Side-chain changes in a nanobody against a GIY-YIG protein

The target is a bacterial GIY-YIG domain-containing protein.

Target sequence: MEWQPCVYILASRRHGTLYVGVTSNLIGRLIQHREGLIPGFTSRYGVHRLVWYDVADTMEAAIHREKQLKRWNRDWKLRLIEEHNPGWDDLALGLGLPPVKESDT

Starting nanobody sequence: QVQLQESGGGLVQAGGSLRLSCAASGYLFGLIQMGWYRQAPGKEREFVAAINRRGDEDYADSVKGRFTISRDNAKNTVYLQMNSLKPEDTAVYYCAAYLLEGRMLKVYWGQGTQVTVSS

Predicted starting complex, target first:
């Protein structure tokens, strides 16, 4: 079942390391990232701040968008984030989650 | 802009039942889902159950078969029927409402209702 198909971008800090992901449950996925239950890149580099996301109509559309964004160069991703989040705020606050502590990376 | 009021928590013995209610009020345009999360002392908030506009239900594995979510669309109220309660179910239970604003989510949370299951 596809509840809220989302493509999202995590950052370690303002203009820091970026991670592009896709999910059907953004809140649950963010909790997993913050608990370190998803091994690999984000846990290794402290990439946990939600700086951008977009709800898609279907999971297929979200996956397509994820693949598209993963092919983008960094400057295009920065422009995408700053279009609606110029302050690089942690958007997880709008989802009712506490802000993640920034890490030095 | 959205208020959620939980009720129905309390103290119950293991094997018992409780029914939680969450009434939503305010500006509910874009409401797509309501659900329940819980948080035990010293732990992160965890998903319990959700129900969408179509009535589709989702449950955490730890509560499947014991908990049932339902809603009353006329009252913008969701219910969580909790049966066969265990001490591990002890937590503050929070209602959540998901609103879709364009392509962004806005999630509102209730203040929580305590559920305590004694052995």
């Amino acid at each position: 079942m596809e509840w809220q198909p989302c493509v999202y971008i995590l950052a370690s800090r303002r203009h820091g390391t970026l991670y592009v992901g896709v999910t059907s449950n953004l809140i649950g996925r963010l909790i997993q990232h913050r608990e370190g239950l998803i091994p690999g890149f984000t846990s290794r580099y402290g990439v946990h701040r939600l700086v951008w996301y977009d709800v898609a109509d279907t999971m297929e559309a979200a996956i397509h968008r994820e693949k598209q964004l993963k092919r983008w160069n960094r400057d295009w991703k920065l422009r995408l984030i700053e279009e609606h989040n110029p302050g690089w705020d942690d958007l997880a606050l709008g989802l009712g989650l506490p802000p993640v502590k920034e890490s030095d990376t | 802009q959205v208020q959620l009021q939980e009720s129905g928590g309390g103290l119950v013995q293991a094997g018992g039942s409780l029914r939680l209610s969450c009434a939503a009020s305010g500006y509910l345009f874009g409401l797509i889902q309501m659900g329940w999360y819980r948080q035990a002392p010293g732990k992160e908030r965890e998903f319990v159950a959700a129900i969408n506009r179509r009535g589709d239900e989702d449950y955490a594995d730890s509560v499947k078969g014991r908990f049932t979510i339902s809603r009353d669309n006329a009252k913008n109220t969701v219910y969580l029927q909790m049966n066969s309660l265990k001490p591990e179910d002890t937590a503050v239970y929070y209602c959540a409402a998901y609103l879709l604003e364009g392509r962004m989510l806005k999630v509102y949370w209730g203040q929580g209702t305590q559920v305590t299951v004694s052995s």

Nothing here is measured in a lab: the structures and the effect of each change on the binder are computed predictions.

With Gln33Thr/Met104Ile, the binder is predicted to rank below the start, which is our initial working design. Gln33 in CDR1 lies against target Trp3 and hydrogen-bonds to target Gln4, while Met104 in CDR3 rests on target Tyr53. The shorter, beta-branched replacements may not reach these partners, but the mutant cannot be placed reliably, and neither change can be blamed alone.

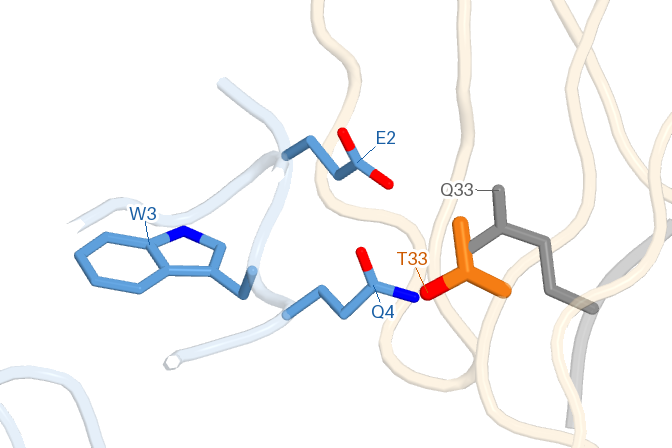
Gln33Thr, with the old side chain gray, the new one orange, and target Glu2, Trp3 and Gln4 blue. These views use one predicted model apiece and draw its polar contacts as dashes; a bond that most other predictions lack is treated as absent in the text.

The Ile32Phe/Arg103Tyr mutant is a far worse predicted binder than the working design. Ile32 in CDR1 only grazes target Gln4, whereas Arg103 in CDR3 forms a salt bridge with target Asp54 and hydrogen-bonds to the backbone of target Val55. No dependable complex emerges. Losing the positive charge is a plausible cause, though the bulk at position 32 may also matter.

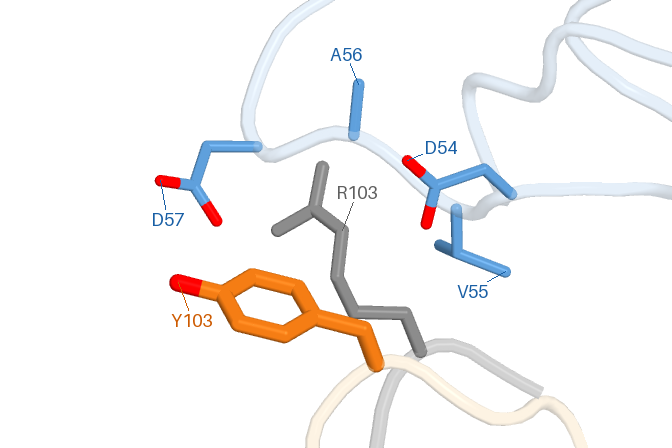
Arg103Tyr beside target Asp54 and Val55.

In mutant Asp58Leu, predicted binding is about the same. This CDR2 side chain trades target Trp3 for target Gly28. Elsewhere, binder Tyr98 gains packing and a backbone hydrogen bond with target Leu95, while binder Gln33 loses its bond to target Gln4. Gains and losses may cancel, and the change is not kept.

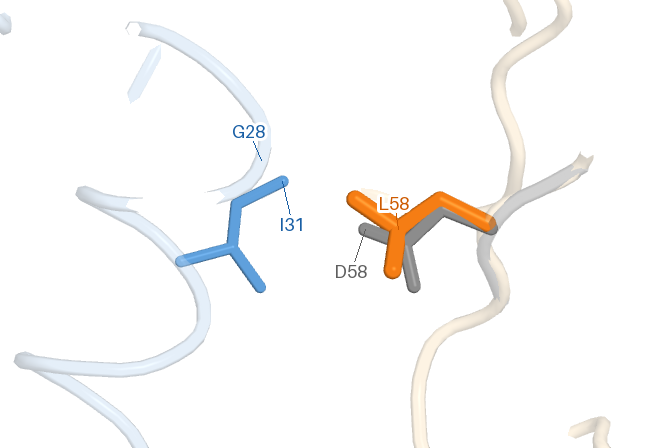
Asp58Leu near target Gly28 and Ile31, with the old binder laid onto the new pose.

With Asp58Arg/Val107Ile, the binder is expected to rank far below the working design. Asp58 sits against target Trp3, and Val107 in CDR3 against target Ile27 and Leu95. A charge reversal at one site or an extra methyl group at the other could be responsible, but the mutant's placement is too uncertain to tell.

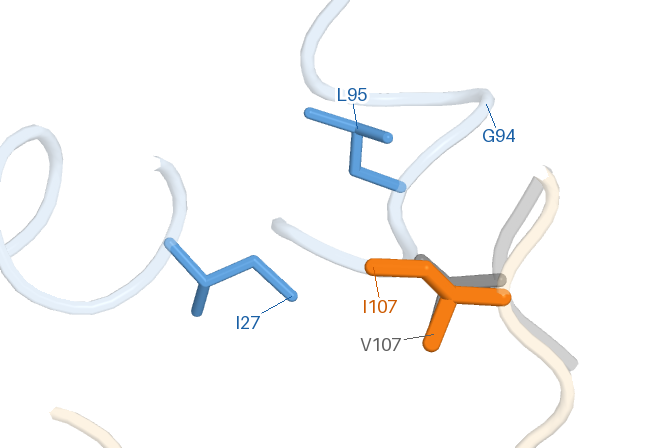
Val107Ile beside target Ile27, Gly94 and Leu95.

The Ile32Glu/Lys106Leu mutant is predicted to bind about as well as the working design. Position 32 goes from brushing target Gln4 to brushing target Trp3, and position 106 in CDR3 gives up a faint touch on target Gly94. Both seem peripheral, which may explain why their charges can change. Some hydrogen bonds shift elsewhere without net benefit, and neither change is kept.

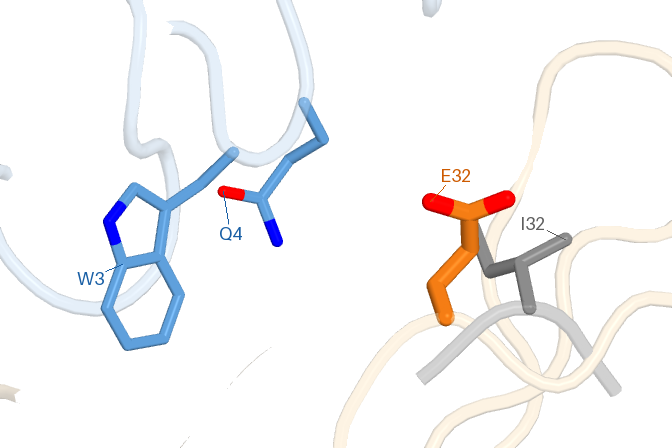
Ile32Glu near target Trp3 and Gln4.

In mutant Gln33Phe, predicted binding is enhanced. The hydrogen bond to target Gln4 goes, but an aromatic ring now meets target Trp3 and probably suits its flat indole better than an amide does. Binder Arg45 and Tyr98 also gain hydrogen bonds to the backbone of target Gly96 and Leu95, respectively, and Tyr98 settles against that leucine. This becomes the working design.

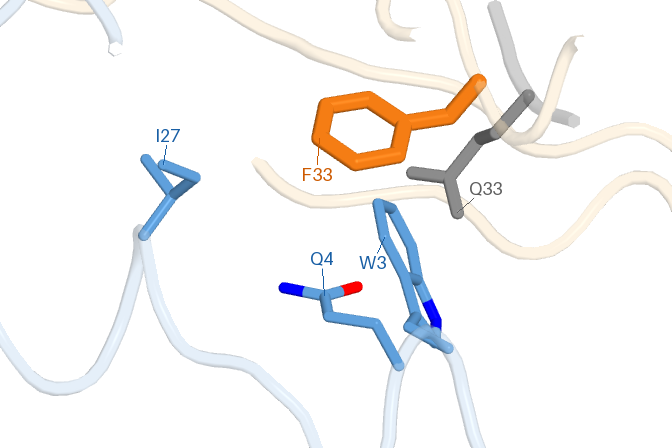
Gln33Phe with target Trp3, Gln4 and Ile27.

With Phe33Asp/Asp58Phe, the binder is predicted to fall far below the working design. Both original residues contact target Trp3, and swapping them leaves no trustworthy complex. A ring at 58 apparently cannot make up for a carboxylate replacing the ring at 33, although the two effects are not separated.

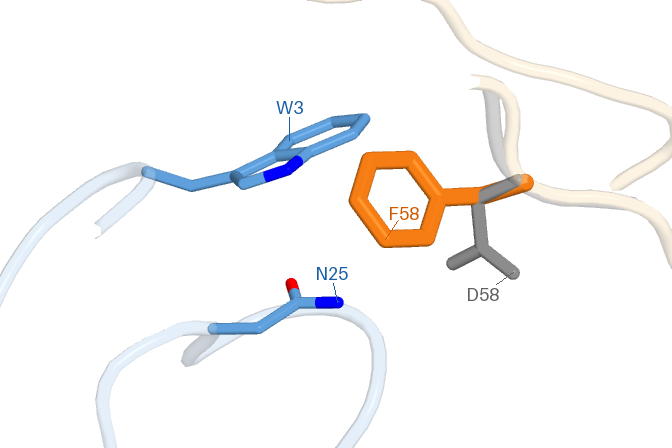
Asp58Phe near target Trp3 and Asn25, with the mutant laid onto the earlier design's pose.

The Asp58Leu/Leu105Trp mutant is a worse predicted binder than the working design. Leu105 in CDR3 contacts target Val55 and Leu95, and its backbone hydrogen-bonds to target Tyr53. Tryptophan keeps these contacts and adds packing against target Gln4, Cys6, Leu26 and Tyr53. Binder Leu58 retains target Trp3 and adds target Asn25. The added contacts do not explain the decline; perhaps the indole is too large to fit comfortably.

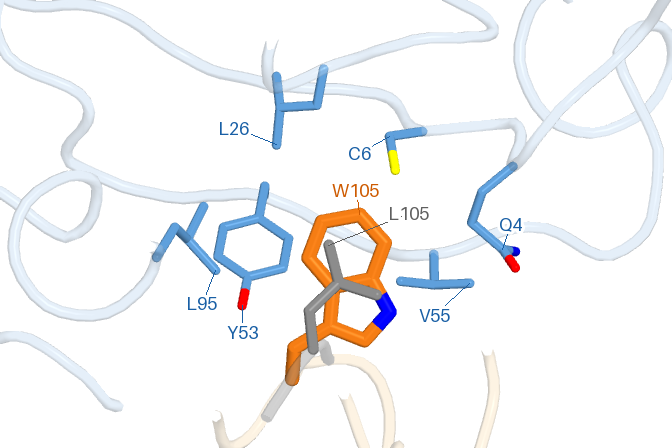
Leu105Trp among target Gln4, Cys6, Leu26, Tyr53, Val55 and Leu95.

In mutant Met104Trp/Val107Ile, computed binding is diminished. Trp104 stays on target Tyr53, hydrogen-bonds to its backbone and reaches target His84 and Leu91. Ile107, however, only skims target Leu95, where valine sits firmly, and binder Arg45 loses its bond to target Gly96. Loosening along this target loop may outweigh the new contacts.

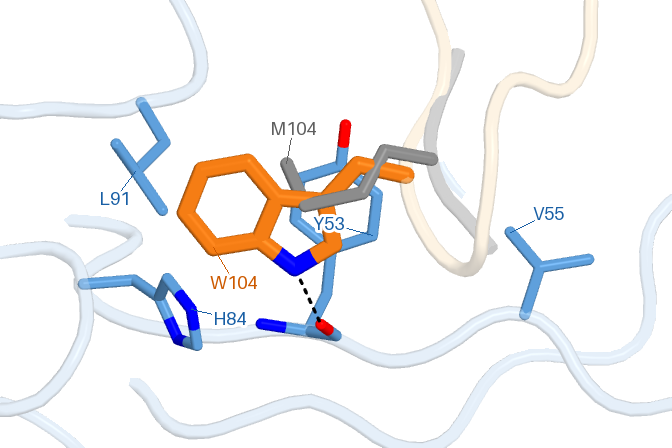
Met104Trp with target Tyr53, His84 and Leu91.

With Arg54Ser/Tyr98Leu, the binder is expected to rank far below the working design. Arg54 in CDR2 has no consistent partner, while Tyr98 in CDR3 lies against target Ile27 and Leu95 and bonds to the latter's backbone. The mutant has no reliable placement, so the old contacts are our only clue, and they point toward the tyrosine.

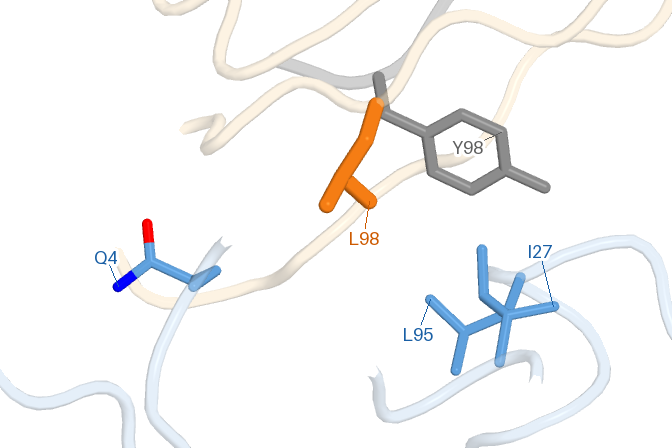
Tyr98Leu near target Gln4, Ile27 and Leu95.

The Asp58Lys/Arg103Tyr mutant is modelled as a far worse binder than the working design. It reverses a charge beside target Trp3 and removes the salt bridge to target Asp54, leaving the binding arrangement uncertain. Both mutants containing Arg103Tyr fare badly, which suggests that the arginine matters, though neither isolates it.

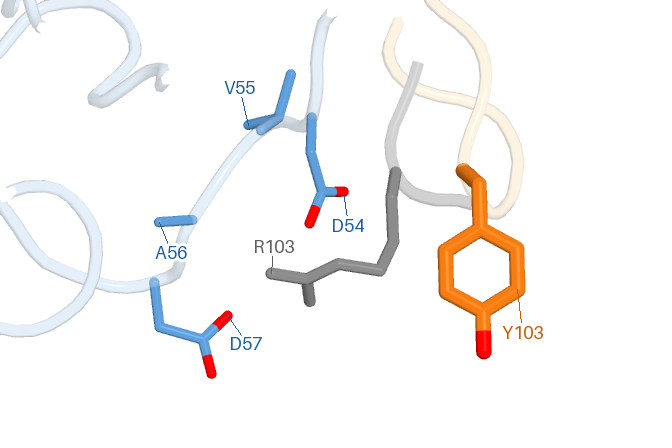
Arg103Tyr beside target Asp54 and Val55, with the mutant overlaid on the earlier design's pose.

In mutant Asn52Ile/Arg54Phe, predicted binding drops sharply. Asn52 in CDR2 rests on target Trp3, while Arg54 has no lasting contact. Both become hydrophobic, and no convincing complex results. This stretch may prefer polar side chains because it lies near target Glu2.

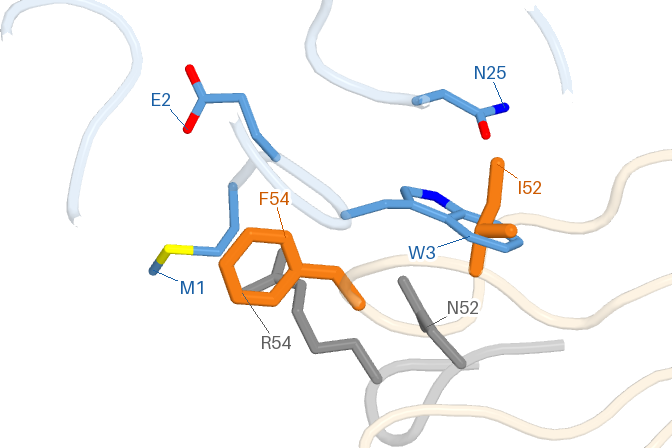
Asn52Ile/Arg54Phe near target Met1, Glu2 and Trp3, shown on the earlier design's pose.

With Asn52Phe/Val107Met, the binder is predicted to rank far below the working design. Larger residues replace the compact ones that meet target Trp3 and Leu95, respectively. Crowding at either site is plausible, but there is no dependable structure in which to check it.

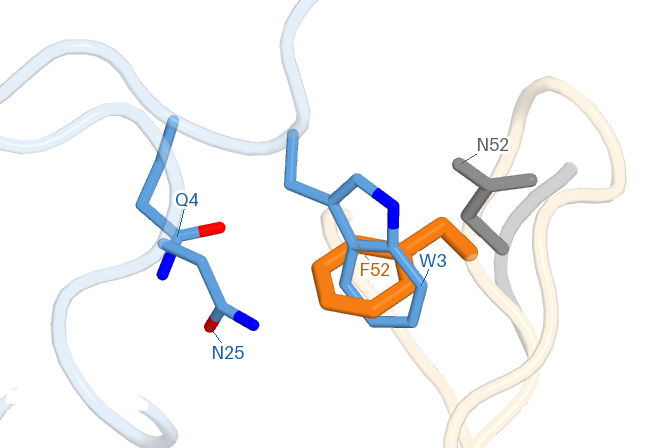
Asn52Phe near target Trp3, Gln4 and Asn25, shown on the earlier design's pose.

The Tyr98Phe mutant is a far worse predicted binder than the working design. The ring that meets target Ile27 and Leu95 remains and only the hydroxyl goes, yet the binder can no longer be placed with confidence. The natural inference is that this hydroxyl supplies an important hydrogen bond to the backbone of target Leu95.

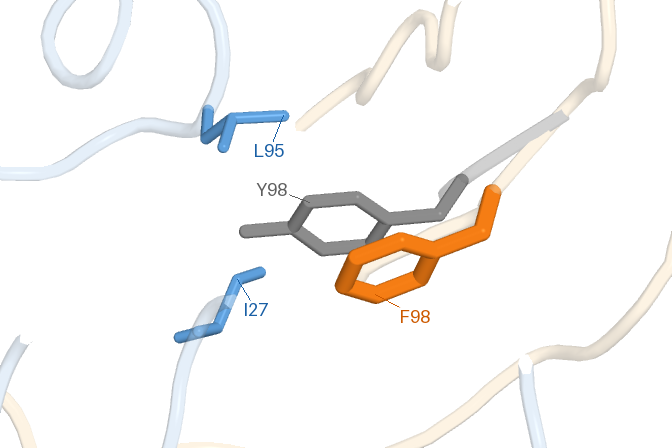
Tyr98Phe beside target Ile27 and Leu95.

In mutant Tyr98Leu, computed binding is greatly diminished. Leucine offers target Ile27 and Leu95 neither ring nor hydroxyl, and the complex is again unresolved. Hydrophobicity alone seems insufficient here, and this change is enough to account for the earlier Arg54Ser/Tyr98Leu result.

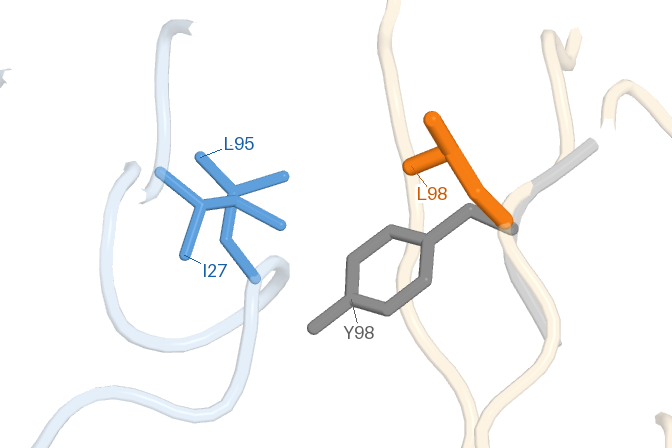
Tyr98Leu beside target Ile27 and Leu95.

With Ile32Val/Leu105Phe, the binder is predicted to rank above the working design. Val32 sits against target Gln4, whereas isoleucine only grazes target Trp3. Phe105 keeps leucine's contacts and adds packing with target Gln4, Cys6 and Tyr53, probably filling this largely hydrophobic pocket better. Binder Tyr37 gains a hydrogen bond to the backbone of target Leu95, though binder Asp61 comes near the similarly charged target Glu35. Neither change is isolated, and both enter the working design.

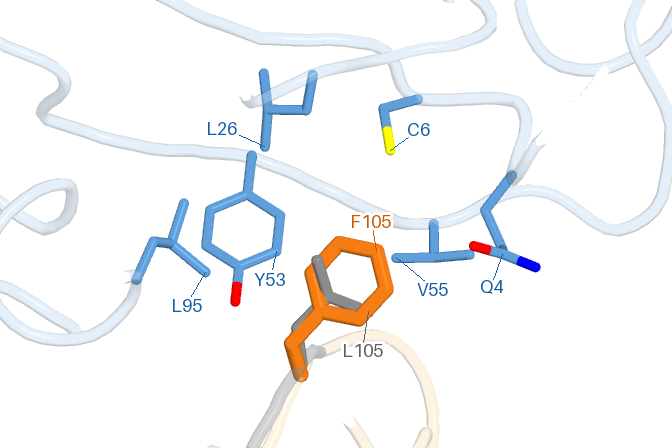
Leu105Phe among target Gln4, Cys6, Tyr53, Val55 and Leu95.

The Phe105Ile mutant is expected to bind far worse than the working design. Isoleucine holds on to target Tyr53, Val55 and Leu95 but loses target Gln4 and Cys6, and the hydrogen bond from binder Tyr37 disappears. This single change supports the idea that the ring's reach and shape matter.

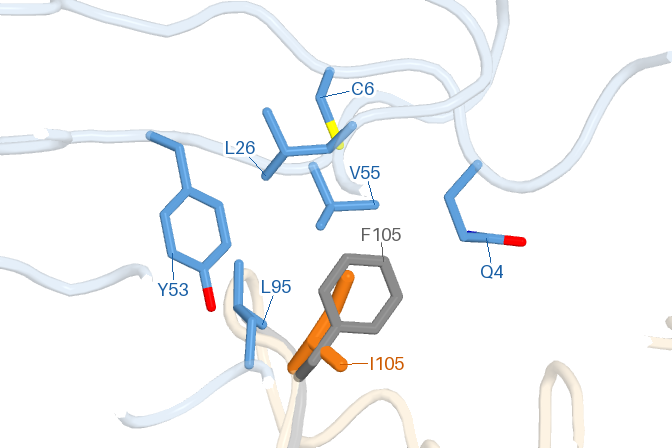
Phe105Ile among target Gln4, Cys6, Tyr53, Val55 and Leu95.

In mutant Glu57Ala/Asp58Leu, predicted binding is enhanced. Position 57 in CDR2 hardly meets the target before or after. Leu58 stays on target Trp3, giving up aspartate's contact with target Met1 and its hydrogen bond to target Asn25. Binder Asn52 and Arg54 now reach target Glu2, and binder Phe47 meets target Ile27. Shedding negative charge may ease the approach to the target's Glu2. Asp58Leu alone is neutral in the starting design, so the gain may depend on the pairing or on the intervening changes. Both are carried forward.

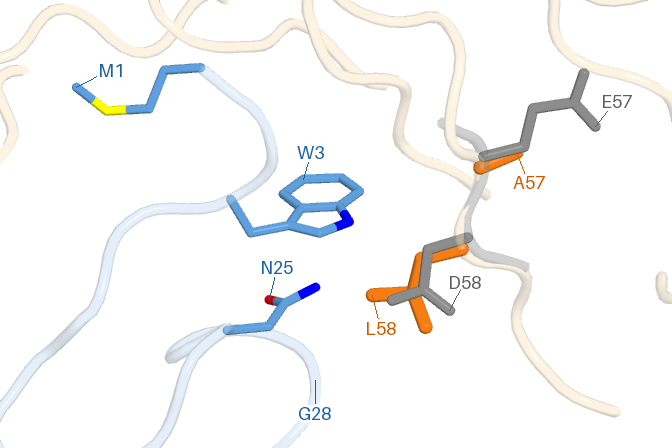
Glu57Ala/Asp58Leu near target Met1, Trp3, Asn25 and Gly28.

With Asn52Asp/Leu58Phe, the binder is predicted to rank below the working design. Asp52 gains a hydrogen bond to target Trp3 but leaves target Glu2, and Phe58 shifts from target Trp3 to target Asn25 and Gly28. Binder Arg54 also loses its salt bridge with target Glu2. The new carboxylate may repel that glutamate, or the larger ring may displace the loop. Neither change is kept.

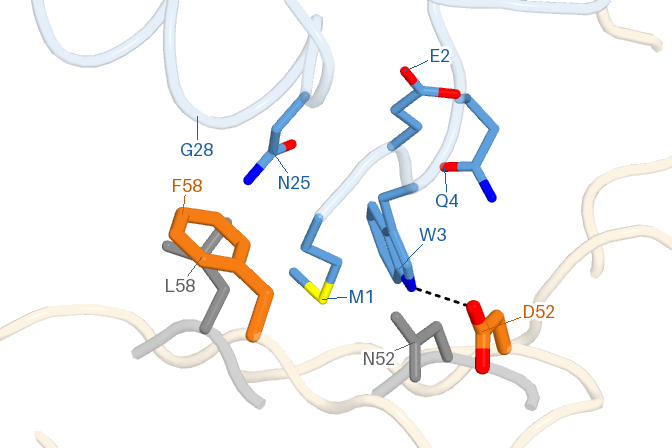
Asn52Asp/Leu58Phe near target Glu2, Trp3, Asn25 and Gly28.

The best design overall is therefore the Glu57Ala/Asp58Leu mutant. It carries Ile32Val/Gln33Phe/Glu57Ala/Asp58Leu/Leu105Phe and is predicted to bind far better than the start.

Final sequence: QVQLQESGGGLVQAGGSLRLSCAASGYLFGLVFMGWYRQAPGKEREFVAAINRRGDALYADSVKGRFTISRDNAKNTVYLQMNSLKPEDTAVYYCAAYLLEGRMFKVYWGQGTQVTVSS

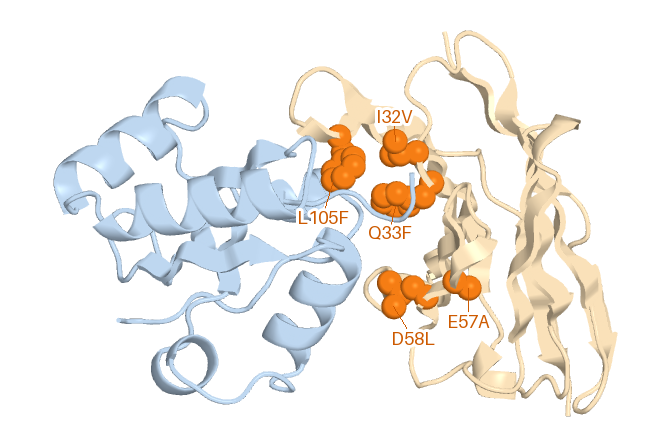
The whole final complex, with the target pale blue, the binder pale orange, and side chains that differ from the start as orange spheres.

The predictions favor a binder that holds target Trp3, the strand from target Tyr53 to Val55, and the loop around target Leu95. Single changes give the clearest support to three aromatic binder residues: Phe33 against the tryptophan, Tyr98 with its hydroxyl available to the loop backbone, and Phe105 in the pocket lined by target Cys6, Tyr53, Val55 and Leu95. Paired changes suggest, less firmly, keeping binder Arg103 opposite target Asp54, a compact valine at 107, and a less acidic CDR2 with Asn52, Arg54, Ala57 and Leu58. Binder positions 32 and 106 appear to tolerate changes of charge.

The predictions disfavor removing the hydroxyl at binder position 98 or putting isoleucine at 105. They also caution, from paired changes only, against small polar residues at 33, hydrophobic or acidic ones at 52, positive charge or phenylalanine at 58, and tryptophan at 104 or 105, where touching more of the target does not bring better predicted binding.